# Substitutions in a minibinder against a polymerase nucleotidyl transferase domain-containing protein

The target is a polymerase nucleotidyl transferase domain-containing protein from Candidatus Desantisbacteria.

Target sequence: MNNTPIEILSKRGLIEKFCKKNGIIFLGVFGSFARNETKEESDIDILAKFEHIGGLLEFIRVEYELSDLLGRKVDLVEEKGIPDLLKERIEKEIMPIYERRR

Starting binder sequence: MPRTPDEVIDEIERLAREEGLEELLRYIEDFHRVRRRVRRRRIPEDERAWLLRRLRRRLFKRMHHALQKRPRVSRRMARLMAELRRALEAEN

Folding the sequences together gives this model.
Amino acid sequence: MNNTPIEILSKRGLIEKFCKKNGIIFLGVFGSFARNETKEESDIDILAKFEHIGGLLEFIRVEYELSDLLGRKVDLVEEKGIPDLLKERIEKEIMPIYERRR
Amino acid sequence: MPRTPDEVIDEIERLAREEGLEELLRYIEDFHRVRRRVRRRRIPEDERAWLLRRLRRRLFKRMHHALQKRPRVSRRMARLMAELRRALEAEN
Repeated sequence: MNNTPIEILSKRGLIEKFCKKNGIIFLGVFGSFARNETKEESDIDILAKFEHIGGLLEFIRVEYELSDLLGRKVDLVEEKGIPDLLKERIEKEIMPIYERRR
Repeated sequence: MPRTPDEVIDEIERLAREEGLEELLRYIEDFHRVRRRVRRRRIPEDERAWLLRRLRRRLFKRMHHALQKRPRVSRRMARLMAELRRALEAEN
């Protein structure tokens, strides 16, 4: 099992370029991976806030490309549409990996 | 009234059986197993609904990828996949 927090930190520059290219203003790890409870082949839950996204097919492309960048399967979640109670739970455990500066 | 994603998935399954699309059928079978577990979990309904939406989007992704690898995709299957995409986009 890769040490995901260290692996993500080593790719910070690539993640920043990827997010800027794809209109991502926030990216954060949450769920079992953030709690260090995953099995070897488990997907990484990543929450994304987009400035713009062009529908499901573009979302899937972004998810695949992020998976390739991180070297592990990503289950990408758009922040829009998450129930408020679940947002509160996710925010308690989220580990930010990119955030656009003002 | 537009069909729900689950209704469209059921029709995709029927067509995949007619066309012998074994990779799609495996993904749909896995989807049914996981959906059944999610439906049985003792969790709030808004959390269940959210998990089911994520599961449906994951199924769509897997089927879309599998179909892209094939030399031919029937017009009927292509229409159903487009309908599923629209239904999923309407869910939030």

All structures here are predicted, and each change in binding is a model's assessment of the interface, not a measurement.

## 1. Position 46

Changing the binder's D to P at position 46 raises predicted affinity. Both residues rest against target P83 near the start of the binder's third helix, while binder R54 loses its packing against target V77. Proline suits the first turn of a helix and offers P83 a nonpolar surface, which may explain the gain. This variant becomes the baseline.

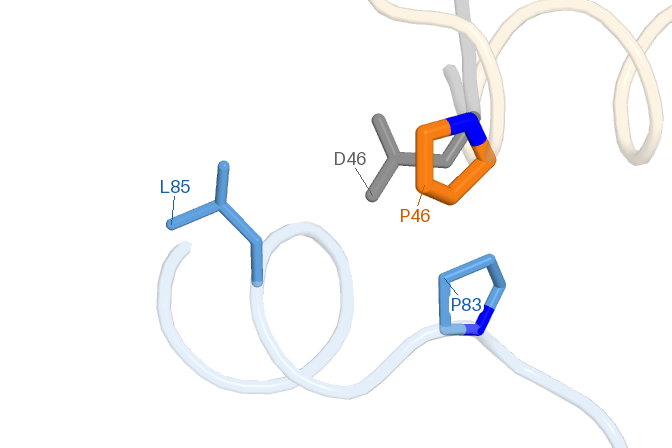
D to P at position 46 beside target P83 and L85, with the old side chain gray, the new one orange and target residues blue. These views use one predicted model apiece and draw its polar contacts as dashes; the text follows the consensus of the predictions, so the two can differ.

## 2. Position 61

With K to N at position 61, the binder is far less likely to bind, by the model. K61, on helix 3, lies against target I60 and forms a salt bridge with target E63. The variant has no reliable predicted placement on the target. Asparagine is short and neutral, so it probably replaces neither lysine's carbon chain nor its charge. The baseline keeps K61.

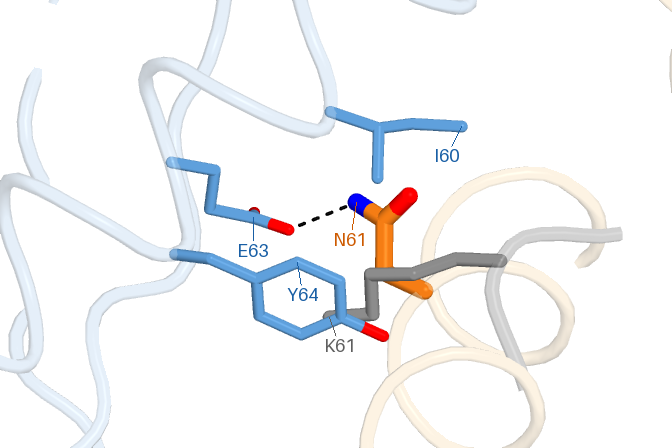
K to N at position 61, with target I60, E63 and Y64.

## 3. Position 61

K to M at position 61 is expected to reduce affinity. Methionine reaches target I60 and E63 but cannot form the salt bridge, and binder R62 now sits near the like-charged target K73. The loss is smaller than with asparagine, suggesting that a long side chain does part of the job and the positive charge adds to it. K61 stays.

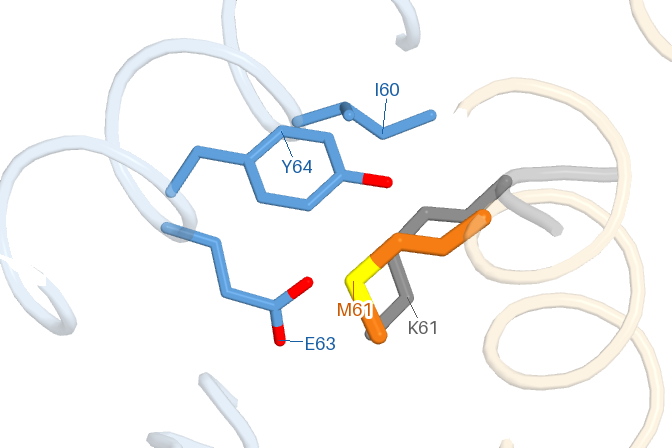
K to M at position 61, with target I60, E63 and Y64.

## 4. Position 64

H to Y at position 64 is expected to help. On helix 3, tyrosine leans against target L57, as histidine does. Its larger ring could cover the leucine better, but the contact partner is unchanged and the reason remains uncertain. Y64 joins P46 in the baseline.

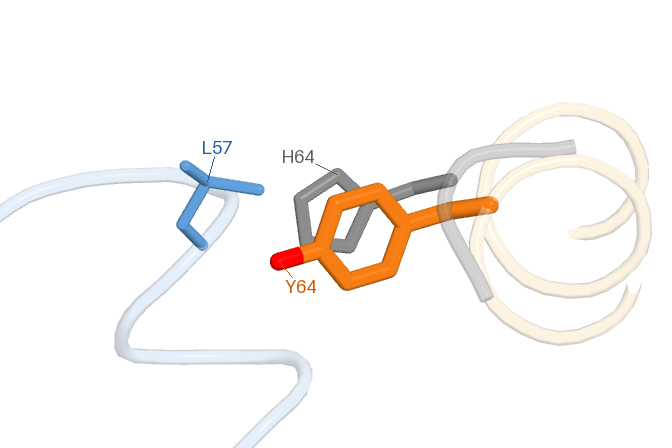
H to Y at position 64, next to target L57.

## 5. Position 32

Predicted affinity is essentially unchanged by H to K at position 32. Neither residue makes lasting contact with the target from this site on helix 2, so the added charge has no evident partner. The substitution is not kept.

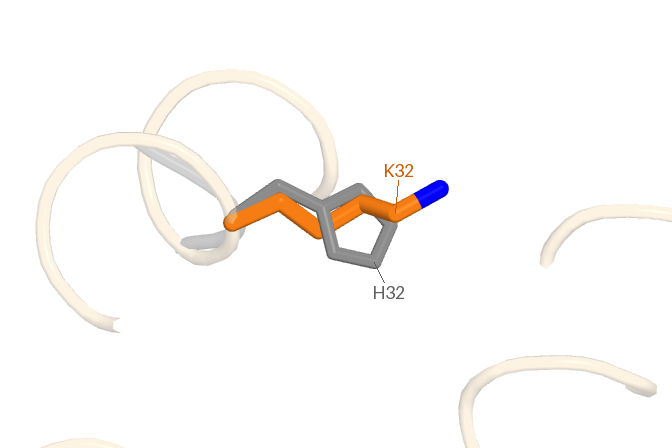
H to K at position 32, with no target residue close enough to draw.

## 6. Positions 61, 64 and 89

Together, K to L at position 61, Y to Q at position 64 and E to A at position 89 give a much lower predicted affinity. In the baseline, K61 engages target I60 and E63, and Y64 touches target L57. E89, on helix 4, lies against target L56 and hydrogen-bonds to its backbone.

The substitutions remove a positive charge, an aromatic ring and a hydrogen-bonding side chain, and the model can no longer position the binder with confidence. No single substitution can be assigned the loss, and all three are discarded.

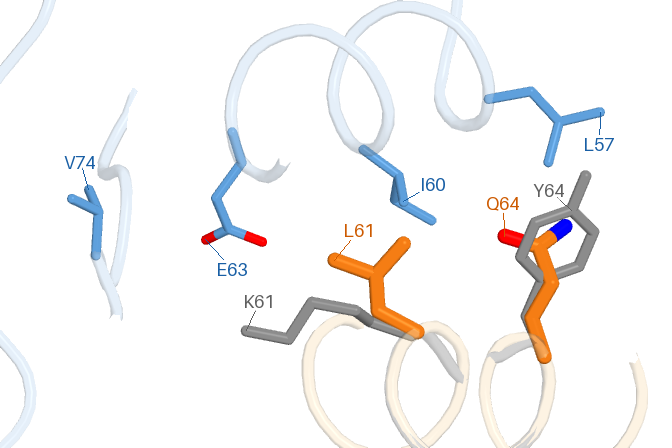
K to L at position 61 and Y to Q at position 64, laid onto the earlier design's pose, with target L57, I60, E63 and V74.

## 7. Positions 46, 58 and 60

The combination of P to R at position 46, R to H at position 58 and F to L at position 60 is far inferior by the score. Beforehand, P46 meets target P83, R58 grazes target D75, and F60 nestles against target L56, L57 and I60. Afterwards, no dependable binding arrangement emerges. Shrinking F60 could leave that hydrophobic patch poorly covered, but the other two substitutions may also contribute. The baseline stands.

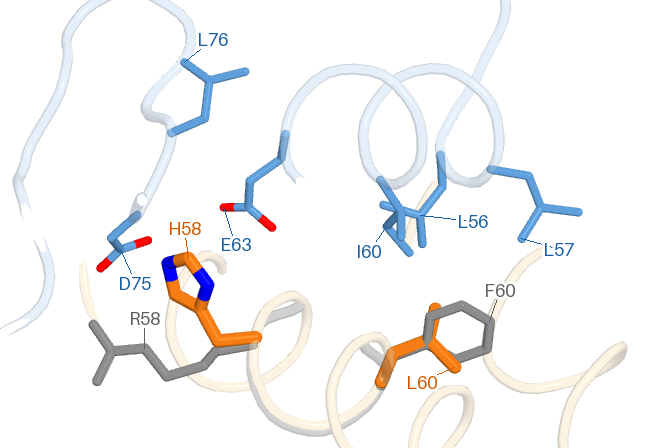
R to H at position 58 and F to L at position 60, laid onto the earlier design's pose, with target L56, L57, I60, E63, D75 and L76.

## 8. Position 60

F to Y at position 60 is expected to hurt. Tyrosine keeps phenylalanine's contacts with target L56 and I60 but loses L57. Binder K61 gains a salt bridge with target D75, which evidently does not compensate. The added hydroxyl probably fits poorly among these nonpolar side chains. F60 is retained.

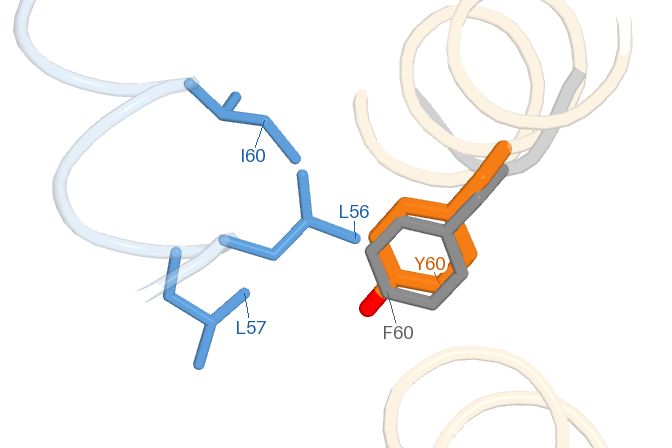
F to Y at position 60, with target L56, L57 and I60.

## 9. Positions 30, 46 and 78

With D to R at position 30, P to E at position 46 and A to E at position 78, the binder is more likely to bind, by the model. Positions 30 and 78, on helices 2 and 4, make no sustained target contact before or after. E46 keeps proline's contact with target P83 and also reaches target L85.

Glutamate is longer than the original aspartate, so it may, like proline, offer more carbon surface to this patch. Its contribution is not isolated, however, and the two distant charge changes could act indirectly. All three substitutions enter the baseline.

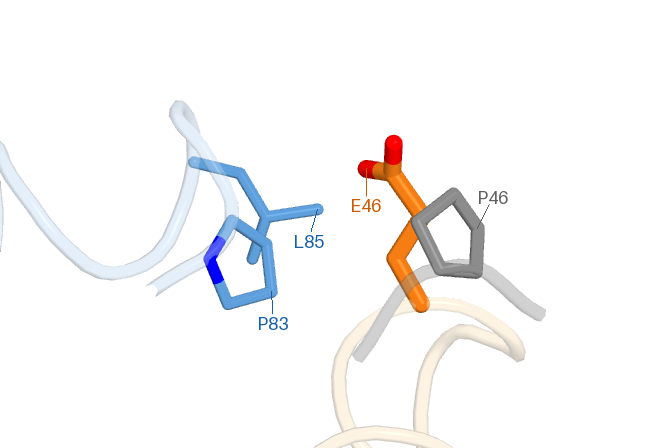
P to E at position 46, with target P83 and L85.

## 10. Position 47

Predicted affinity falls with E to R at position 47. Both side chains lie against target L86 from helix 3, but glutamate forms a salt bridge with target R89, whereas arginine puts a second positive charge beside it. Exchanging attraction for repulsion is the likely cause, and E47 remains.

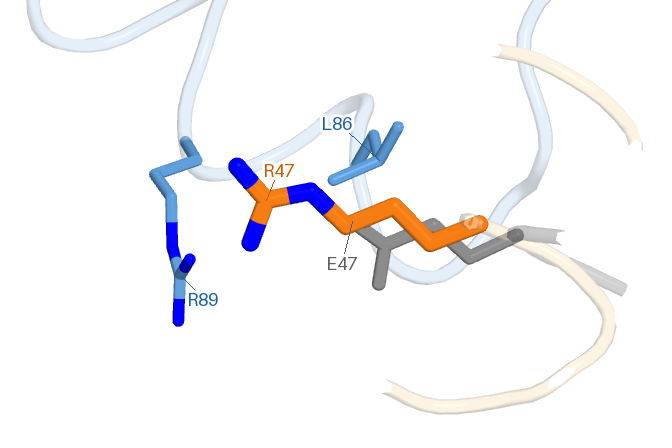
E to R at position 47, with target L86 and R89.

## 11. Position 55

L to A at position 55 makes little difference to predicted binding. Although this position belongs to helix 3, which supplies most of the interface, neither side chain consistently touches the target. The baseline keeps its leucine.

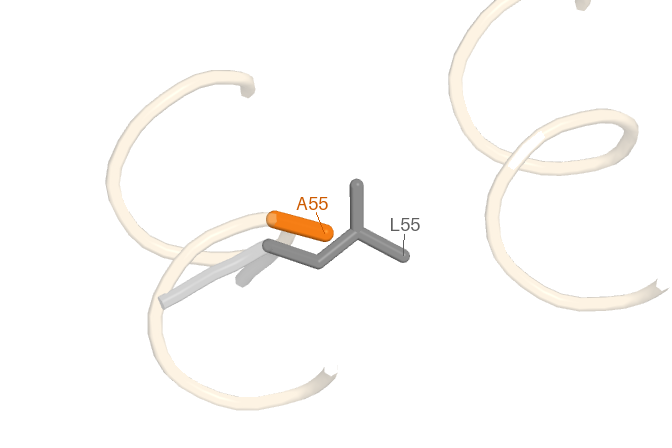
L to A at position 55, with no target residue near enough to show.

## 12. Position 68

Q to R at position 68 is expected neither to help nor to hurt. Glutamine has no stable target partner this far along helix 3, and the longer, charged arginine finds none either. It is not carried forward.

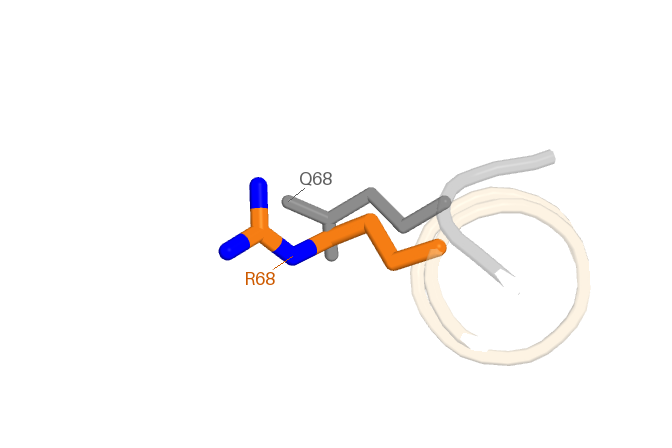
Q to R at position 68, with no target residue within drawing range.

## 13. Position 11

The model rates E to D at position 11 about level with the baseline. The substitution shortens an acidic side chain on helix 1, where neither version holds a contact with the target. E11 stays.

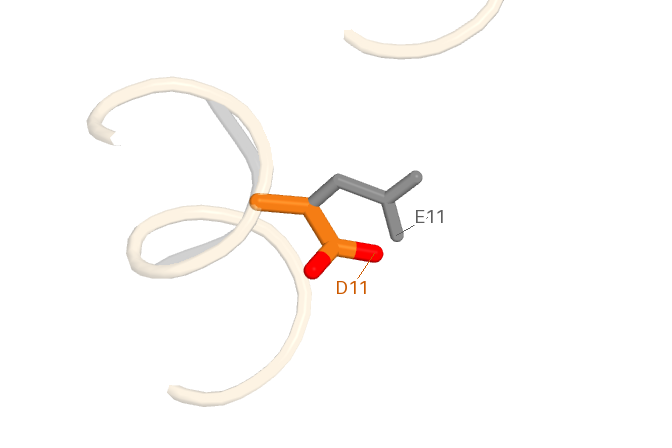
E to D at position 11, with no target residue close enough to appear.

## 14. Position 64

Y to H at position 64 leaves predicted affinity about the same. The restored histidine touches target L57 just as tyrosine does. This tempers step 4: tyrosine's advantage may be modest or may depend on the rest of the sequence, which has since changed at three positions. The contacts do not settle the matter, and Y64 is kept.

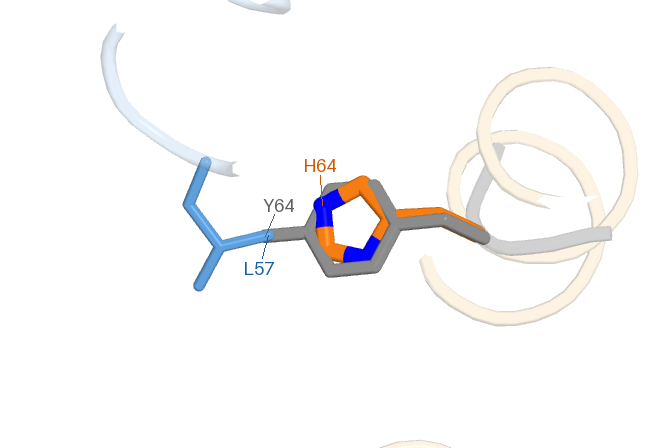
Y to H at position 64, next to target L57.

## 15. Position 65

H to L at position 65 has no clear effect on predicted affinity. Histidine only brushes target I60, and leucine only brushes the target's own Y64. Such glancing contact probably buries too little surface for a more hydrophobic residue to matter. The baseline is unchanged.

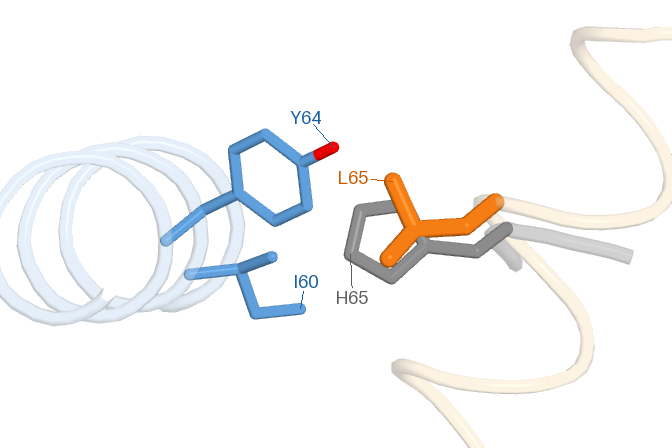
H to L at position 65, with target I60 and Y64.

## 16. Position 50

W to T at position 50 is expected to reduce affinity sharply. From helix 3, tryptophan spans target V77, I82, P83 and L86, while threonine reaches only P83. The small, polar replacement presumably leaves most of this hydrophobic surface uncovered. W50 is retained.

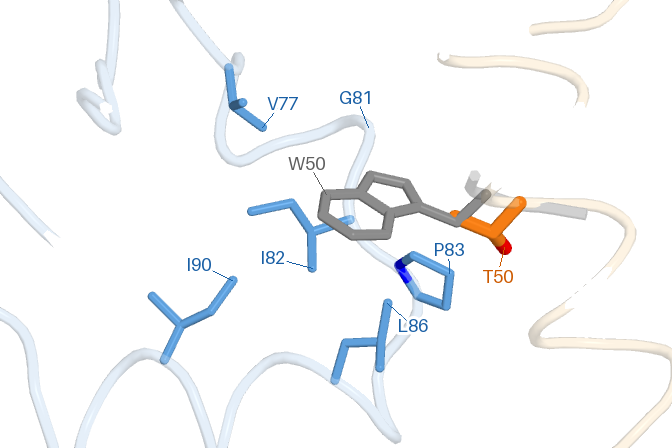
W to T at position 50, with target V77, G81, I82, P83, L86 and I90.

## 17. Position 54

By the model, the binder is about as likely to bind after R to Q at position 54. Arginine forms salt bridges with target D45 and D75 and rests on target V77. Glutamine maintains none of these contacts, and binder E47 also loses its packing against target L86. The contacts do not explain why so much can go at so little predicted cost. The baseline keeps R54.

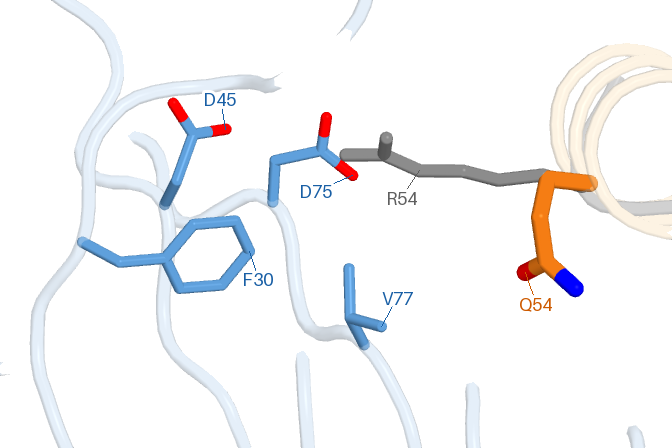
R to Q at position 54, with target F30, D45, D75 and V77.

## The resulting design and what the target favors

The best design is the baseline established in step 9. It differs from the start by D to R at position 30, D to E at position 46, H to Y at position 64 and A to E at position 78. Its predicted affinity is much higher than that of the starting binder, and its interface is modelled with confidence.

Final binder sequence: MPRTPDEVIDEIERLAREEGLEELLRYIERFHRVRRRVRRRRIPEEERAWLLRRLRRRLFKRMYHALQKRPRVSRRMERLMAELRRALEAEN

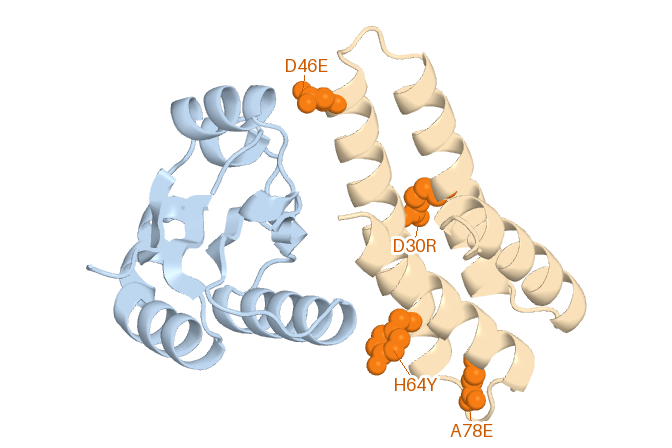
The whole final complex, with the target pale blue, the binder pale orange and side chains that differ from the start as orange spheres.

The predictions favor a binder that covers two hydrophobic patches with aromatic rings. Binder W50 spans target V77, I82, P83 and L86, with E46 alongside on P83 and L85. Binder F60 covers target L56, L57 and I60, with tyrosine or histidine at position 64 also meeting L57. Binder R57, R85, L88 and E89 gather around target L56, and R53 hydrogen-bonds to the backbone of target G81, though none of these five is tested alone.

Two charge pairings are also favored: a long, positive side chain at position 61 facing target I60 and E63, and an acidic one at position 47 facing target R89. Binder R54 and R58 pair with the target's aspartates, but R54 appears replaceable. Single substitutions at peripheral or noncontacting positions change little.

The choices to avoid, by these predictions, are a small side chain at position 50, a hydroxyl on the ring at position 60, a positive charge at position 47, and a neutral residue, especially a short one, at position 61.